# Computed effects of single swaps in a two-helix contact surface against a ComN-like regulator

The target is a ComN-like post-transcriptional regulator from Lottiidibacillus patelloidae; the sequence used may be only one domain of it. The binder is an 83-residue minibinder.

Target sequence: MIKGGYMLEQNMAVWKERALPVITSKLEELHMLGYERATVDEIWKVVLKKRKKKTEEPLMHDLINDILRVTPTDYMNWLTTEAITNDDWMSTFEDFKKEN

Starting binder sequence: MSEEEEAKKLLRSILKVMRDILDFAAEKLGNDEEIIDQIGEALIELAAEKREKGLSGNYEENKKEVEKAKDAAIEAVEKAAEE

Predicted complex (target, then binder):
């Protein structure tokens, strides 16, 4: 049994799976509010972003609390950041460096 | 009220109850991680159970079950804080 210790990629997948009923409930709330394209993976990534990582050990109740506090604003901010970071910013930055 | 509207109200009530329970536990138990984790596990089970039943049951009965679970969780937190 994994105690609430160090967060590795494998541990985060286990935590996501264990919290899936809560994540799914939040997802359905977002769907009811008009965010029909939201997915479980996106909500989980919002949660990870909000944690930012200063916490030394993730605890199940902390993760549940973070899931429960995801708002439509948090989701939209995450979407905006992903669009800038993954598609436009990196491509633009590399083009700019090559020209200079 | 339609079954969709009742399910939406039940879901939002469950999410509010879970948040209220965790806030209360943090206030009363501080950083007693073991007990607060046990509460987290119970909330996961509650979410799974009520999501499944929210589509098939009577809204007023399901709402009473949620309030009963909240009251039991609050009582358990209060007892743990007395130790």
């Amino acid at each position: 049994m994994i105690k609430g210790g160090y967060m590795l990629e494998q541990n985060m997948a286990v935590w996501k799976e264990r919290a899936l009923p809560v994540i799914t409930s939040k997802l359905e709330e977002l769907h009811m509010l008009g965010y029909e394209r939201a997915t479980v993976d996106e909500i989980w990534k919002v949660v990870l972003k909000k944690r930012k990582k200063k916490t030394e050990e993730p605890l199940m109740h902390d993760l549940i609390n973070d899931i429960l506090r995801v708002t439509p604003t948090d989701y939209m901010n995450w979407l905006t950041t992903e669009a800038i970071t993954n598609d436009d910013w990196m491509s633009t930055f590399e083009d700019f460096k090559k020209e200079n | 009220m339609s079954e969709e509207e009742e399910a939406k109200k039940l879901l939002r009530s469950i999410l509010k109850v879970m948040r209220d329970i965790l806030d209360f536990a943090a206030e009363k138990l501080g950083n007693d991680e073991e007990i607060i984790d046990q509460i987290g596990e119970a909330l996961i089970e509650l979410a799974a159970e009520k999501r499944e039943k929210g589509l098939s049951g009577n809204y007023e009965e399901n709402k009473k079950e949620v309030e009963k679970a909240k009251d039991a969780a609050i009582e358990a937190v209060e007892k743990a804080a007395e130790e």

The site poses a mixed chemical problem. Greasy target residues (P21, V22, M32, L59, I64, L68) lie among charged ones: R18, K26 and R69 are positive, E28 and E29 negative. A binder must cover the first group while matching the second. The starting design approached with two helices. Helix 1 placed L11, L15, M18 and L22 against the target, flanked by K8, R12, R19 and D23; helix 2 contributed E33, I36, D37, E41, I44, A47, A48 and R51. All structures and binding changes reported here come from a computational model; none was observed in an experiment.

1. The first round tested R12K on helix 1 of the binder. In the starting design, R12 formed a salt bridge with target E29. Outcome of R12K: the swap was predicted to destabilize the complex with the target, and R12 was kept. The model gave no reliable placement for K12, so its contacts cannot be read. Lysine keeps the positive charge, so charge alone does not account for the loss; arginine's broader charged group may have suited E29 better.

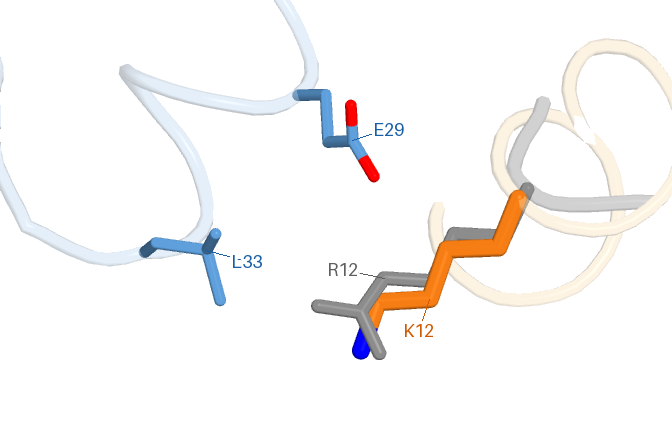
Close-up of R12K, with the old side chain in gray, the new one in orange and target residues E29 and L33 in blue. Dashes in these pictures mark polar contacts in a single prediction; some don't hold up in repeat predictions, and the text doesn't count them.

2. The second round tested I44V, in the middle of helix 2. I44 packed against P21, M60 and I64 of the target. Following I44V, the binder–target complex was predicted to show unchanged binding, and the starting design was retained. V44 touched P21, V22 and I64 but no longer M60, which binder residue E41 now contacted instead. Valine is smaller but equally greasy, which probably explains why so little changed.

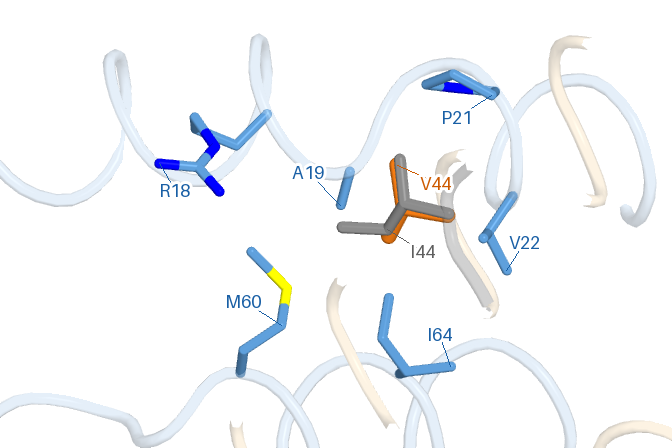
Close-up of I44V with target residues R18, A19, P21, V22, M60 and I64.

3. The third round tested R19H on helix 1. R19 lay against target L68. Should the binder carry R19H, its affinity for the target was predicted to fall, so R19 stayed. The position of H19 was too uncertain to assign contacts. Histidine is shorter than arginine and often uncharged, so reach, positive charge or both may have been missed.

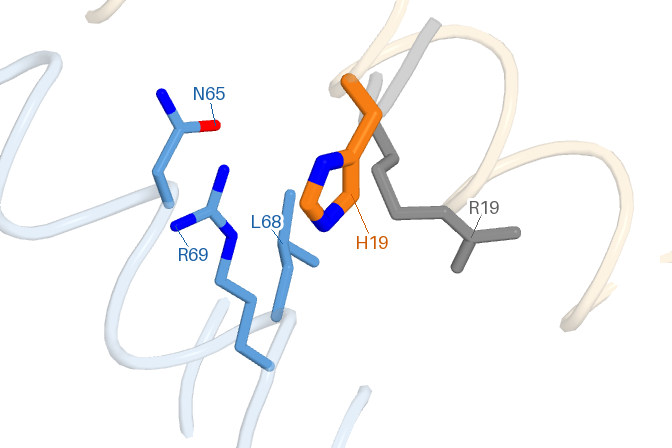
Close-up of R19H with target residues N65, L68 and R69.

4. The fourth round returned to the residue that paired with E29, this time with R12N. The predictions suggested that R12N may render the binder less potent at binding the target than the best design so far, and it was not carried forward. Again no dependable pose emerged for the new side chain. Asparagine is short and neutral, so it cannot form a salt bridge with E29, a likely cost.

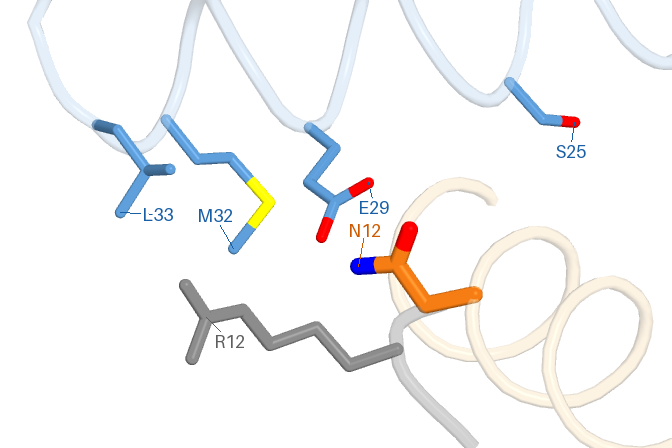
Close-up of R12N with target residues S25, E29, M32 and L33.

5. The fifth round tested R51Q near the end of helix 2. R51 packed on target T24 and formed a salt bridge with E28. Outcome of R51Q: it was predicted to stabilize the complex with the target, and it became part of the best design so far. Q51 kept the contact with T24 and added one with P21. The neighboring binder residue K50 took up a salt bridge with E28, while M18 lost its contact with V22. A plausible reading is that neutral glutamine suited P21 and T24 while K50 still answered the charge of E28.

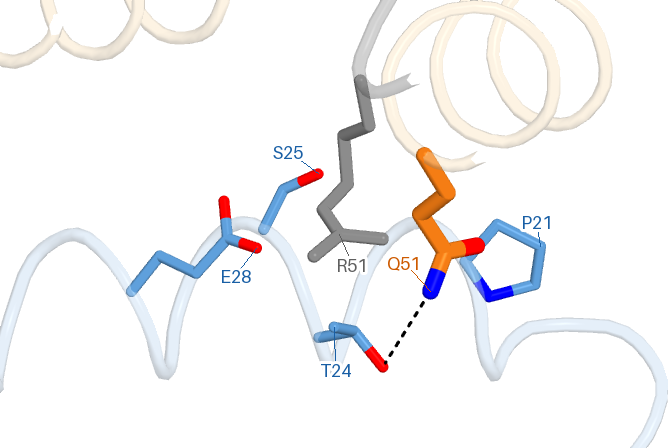
Close-up of R51Q with target residues P21, T24, S25 and E28.

6. The sixth round, built on the Q51 design, tested L11K on helix 1. L11 packed against S25, E28, E29 and M32 of the target. Following L11K, the complex was predicted to show impaired binding, and L11 was restored. The model was unsure where K11 would sit. Lysine could in principle pair with E28 or E29, so the target's charges do not explain the loss; one possible cost is a second positive charge close to K8 of the binder itself.

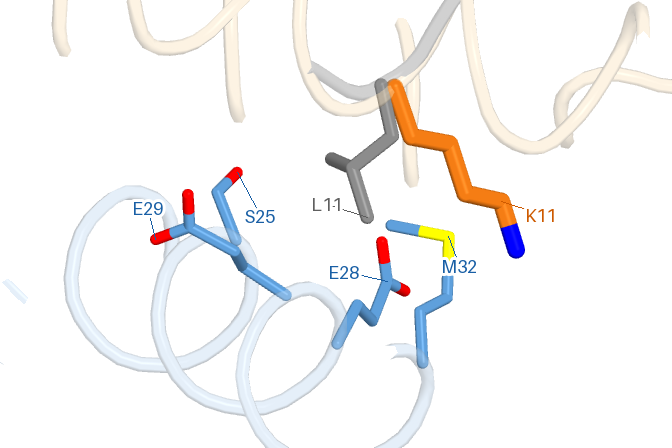
Close-up of L11K with target residues S25, E28, E29 and M32.

7. The seventh round tested D23R, toward the end of helix 1. In the starting design, D23 formed a salt bridge with target R69. Should the binder carry D23R, its affinity for the target was predicted to fall by a large margin, and D23 was kept. No trustworthy pose was obtained for R23. The swap reverses the charge, so repulsion from R69 probably replaced attraction.

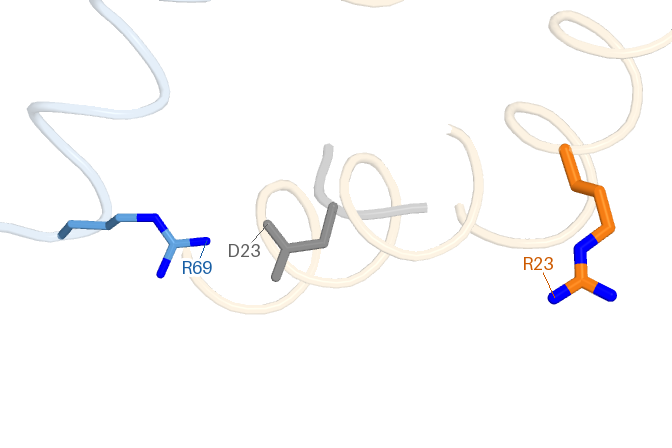
Close-up of D23R, with the variant laid onto the earlier design's pose and target residue R69 drawn.

8. The eighth round tested L11R, again replacing the leucine that packed on S25, E28, E29 and M32. L11R may render the binder less potent at binding the target than the best design so far, according to the predictions, and it was set aside. R11 formed a salt bridge with E28, and M18 gained contacts with V22 and I64. However, K8 lost M32, R12 lost its salt bridge with E29, and I44 exchanged P21 for V22. The new ion pair seemingly did not repay the disturbance around it.

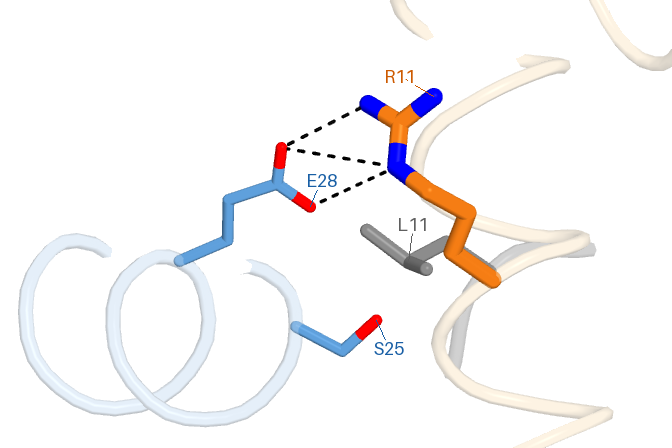
Close-up of L11R, with the old binder laid onto the new pose and target residues S25 and E28 drawn.

9. The ninth round moved to the loop after helix 2 with L55Y. L55 made only marginal contact with target E28. Outcome of L55Y: it was predicted to stabilize the complex with the target, and Y55 joined Q51 in the best design so far. Y55 both packed on E28 and hydrogen-bonded to it, and Q51 gained a hydrogen bond to S25. K50 gave up its salt bridge with E28. Tyrosine's larger ring and polar hydroxyl likely let it use a spot that leucine left almost empty.

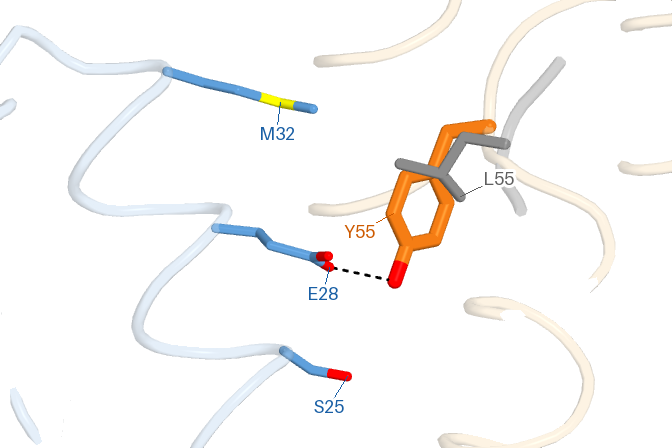
Close-up of L55Y with target residues S25, E28 and M32.

10. The tenth round tested E33H at the start of helix 2. E33 packed against target L59. Following E33H, the complex was predicted to show impaired binding, and E33 was retained. H33 held no lasting contact with the target. Nearby, the backbone of N31 gained a hydrogen bond to H61, and D37 also hydrogen-bonded to H61 but lost its bond to the backbone of M60. Y55 no longer packed on E28. The lost contact with L59 is a likely part of the cost.

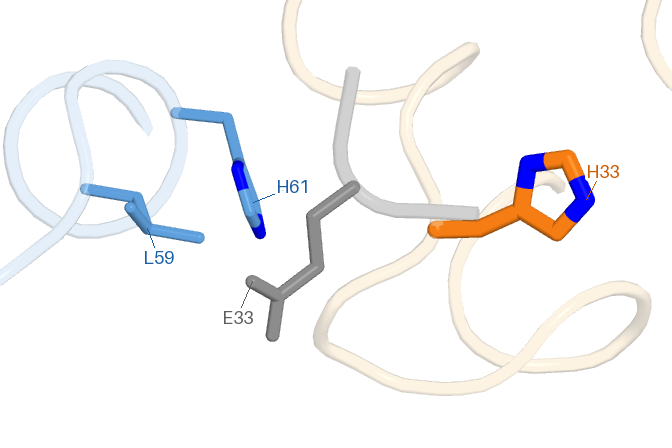
Close-up of E33H with target residues L59 and H61.

11. The eleventh round tested K8E, near the beginning of helix 1. K8 packed against target M32. Should the binder carry K8E, its affinity for the target was predicted to rise, and the swap was carried forward. E8 still packed on M32, so the direct contact does not explain the gain. Elsewhere, M18 regained V22, E33 and D37 both reached H61, and R19 no longer sat close to the like charge of R69. The reversed charge at position 8 may matter more than its contact, though no charged target partner was seen.

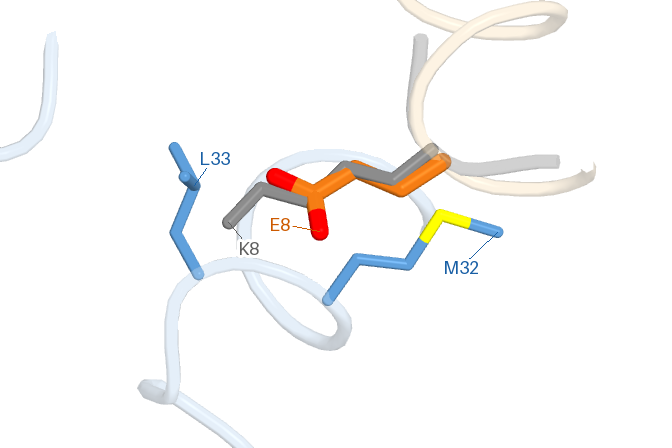
Close-up of K8E with target residues M32 and L33.

12. The twelfth round repeated E33H in the design now carrying E8, Q51 and Y55. Here E33 packed on both L59 and H61. E33H may render the binder less potent at binding the target than the best design so far, the model indicated, and E33 stayed. H33 again found no stable partner, although the backbone of N31 formed a hydrogen bond to H61. As before, the simplest inference is that the side chain's packing was lost without adequate replacement.

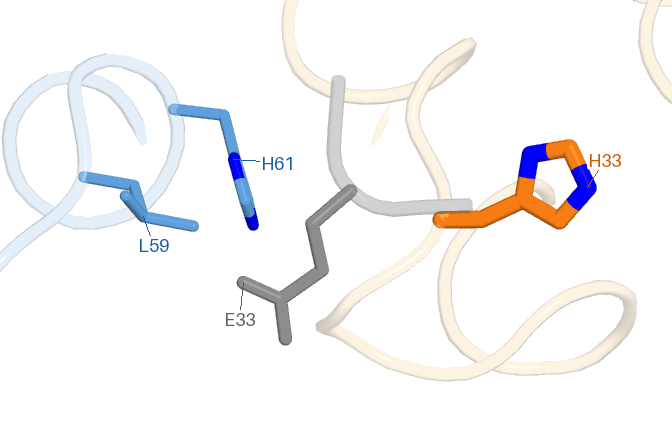
Close-up of E33H in the later design with target residues L59 and H61.

13. The thirteenth round tested I36T on helix 2. I36 packed against target H61. Outcome of I36T: it was predicted to destabilize the complex with the target strongly, and I36 was kept. T36 still packed on H61 and added a hydrogen bond to it, while D37 gained contact with M60. In exchange, M18 lost V22 and E33 lost H61. Threonine is smaller and more polar than isoleucine, so reduced greasy bulk probably outweighed the new hydrogen bond.

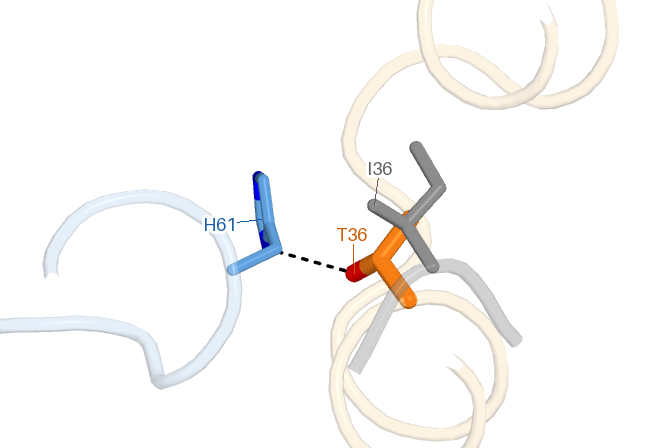
Close-up of I36T with target residue H61.

14. The fourteenth round tried L11K again, now alongside E8. L11 packed on E28, E29 and M32. Following L11K, the complex was predicted to show improved binding, and K11 entered the best design so far. K11 kept E28 and M32. R19 gained a salt bridge with E29 as R12 lost its own, D37 gained M60, and contacts from R12 to L33 and from A47 to V22 disappeared. The same swap had been unfavorable beside K8; a negative E8 nearby may make a lysine here easier to accommodate, although Y55 had also been added in between.

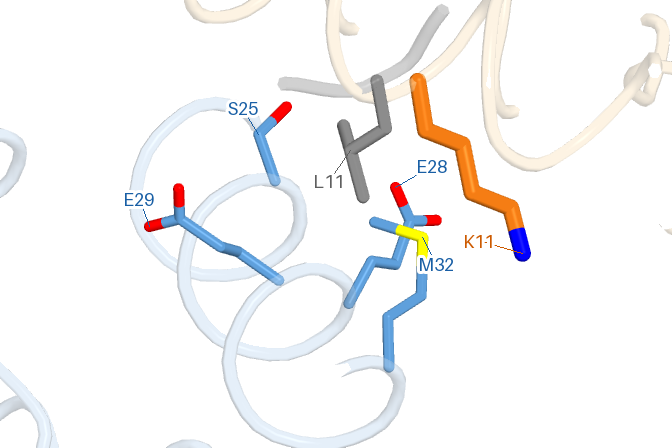
Close-up of L11K in the later design with target residues S25, E28, E29 and M32.

15. The fifteenth round repeated I36T in the K11 design, where I36 still packed on H61. Should the binder carry I36T, its affinity for the target was predicted to fall, and the isoleucine remained. T36 once more packed on H61 and hydrogen-bonded to it, and I44 gained contact with R18. The result again fits a need for greasy bulk at this position that a small polar residue does not meet.

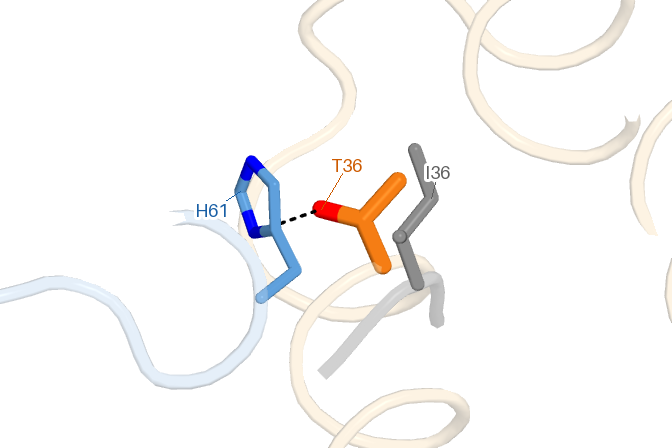
Close-up of I36T in the K11 design with target residue H61.

16. The sixteenth round tested R19Y on helix 1. R19 now formed a salt bridge with E29 and packed on L68, despite sitting near the like charge of K26. R19Y may render the binder far less potent at binding the target than the best design so far, by the model's estimate, and it was not adopted. Y19 packed on L68 and hydrogen-bonded to K26, E29 and the backbone of L68. These contacts look favorable, so they do not explain the size of the loss; the missing positive charge opposite E29 is one likely contributor.

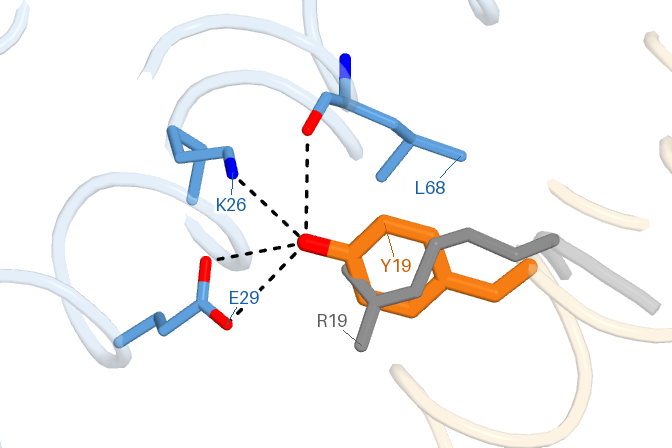
Close-up of R19Y with target residues K26, E29 and L68.

17. The seventeenth round tested R19I at the same site, where arginine bridged to E29 and covered L68. Outcome of R19I: it was predicted to destabilize the complex with the target, and R19 was retained. I19 kept only the packing on L68. Isoleucine also removed the like-charge proximity to K26, but that relief apparently did not offset the lost salt bridge.

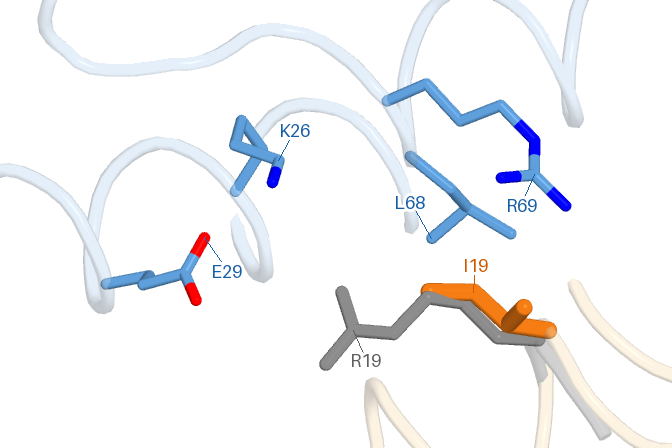
Close-up of R19I with target residues K26, E29, L68 and R69.

18. The eighteenth round tested M18I, one position earlier on helix 1. M18 packed on target L68. Following M18I, the complex was predicted to show impaired binding, and M18 stayed. I18 still packed on L68, and R12 gained contact with M32, so the listed contacts do not explain the loss. Both side chains are greasy; methionine's longer, more flexible shape may simply have fitted better.

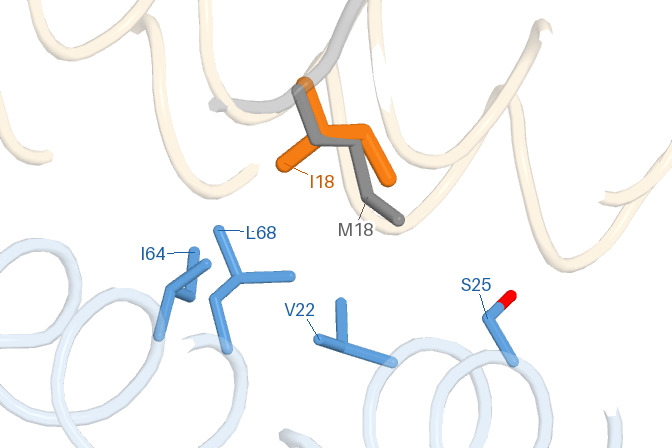
Close-up of M18I with target residues V22, S25, I64 and L68.

19. The nineteenth round tested E8R, where E8 packed on target M32. Should the binder carry E8R, its affinity for the target was predicted to fall by a large margin, and E8 was kept. R8 still packed on M32, so contact alone again fails to account for the change. The swap restores a positive charge at position 8, now near K11, and repulsion within the binder is a reasonable suspect.

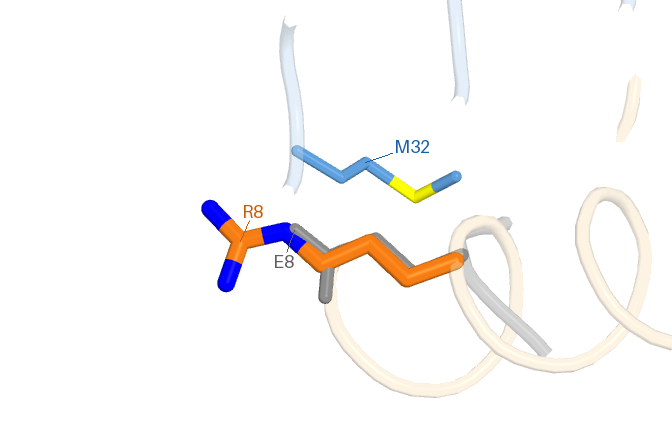
Close-up of E8R with target residue M32.

The best design overall was the one reached in round 14. It carried K8E + L11K + R51Q + L55Y and was predicted to bind far better than the starting design.

Final binder sequence: MSEEEEAEKLKRSILKVMRDILDFAAEKLGNDEEIIDQIGEALIELAAEKQEKGYSGNYEENKKEVEKAKDAAIEAVEKAAEE

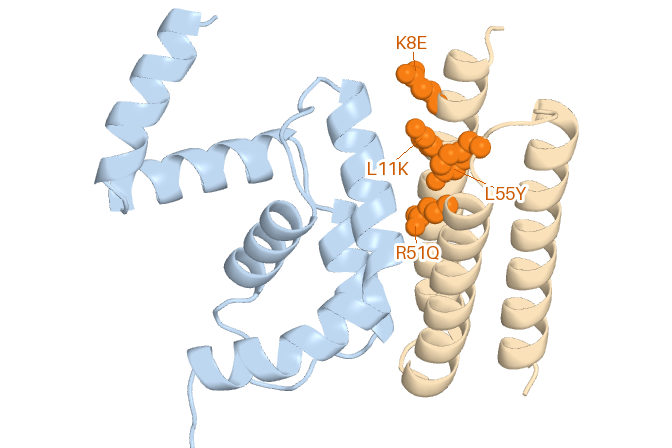
The whole final complex, with the target in pale blue, the binder in pale orange and the side chains that differ from the start as orange spheres.

Taken together, the predictions favor a binder that covers the greasy surface first and then fits its charges around it. On helix 1, L15, M18 and L22 supply greasy contact, with M18 preferred over isoleucine. On helix 2, I36 should stay greasy and bulky against H61, since threonine lost ground twice despite a new hydrogen bond. I44 tolerates valine, and the small A47 and A48 lie against P21.

Charge needs care. Position 19 favors arginine, which can pair with E29 while covering L68; histidine, tyrosine and isoleucine all fared worse. Arginine was also preferred at position 12 in the starting design, though its salt bridge with E29 was absent from the final one. A positive charge at position 23, facing R69, is best avoided. Position 8 favors glutamate over lysine or arginine, for reasons the contacts leave open. Lysine at position 11 was favorable only after K8E and L55Y were in place, so its value appears to depend on its surroundings; arginine there was tested only beside K8.

At the rim, E33 is preferred over histidine, D37 hydrogen-bonds to the backbone of M60 and H61, and E41 pairs with R18. Near E28, the predictions favor neutral, polar Q51 beside P21, T24 and S25, and an aromatic Y55 that can both pack and hydrogen-bond. The broader caution is that a new hydrogen bond or salt bridge is not automatically a gain: several swaps formed one and were still predicted to weaken binding.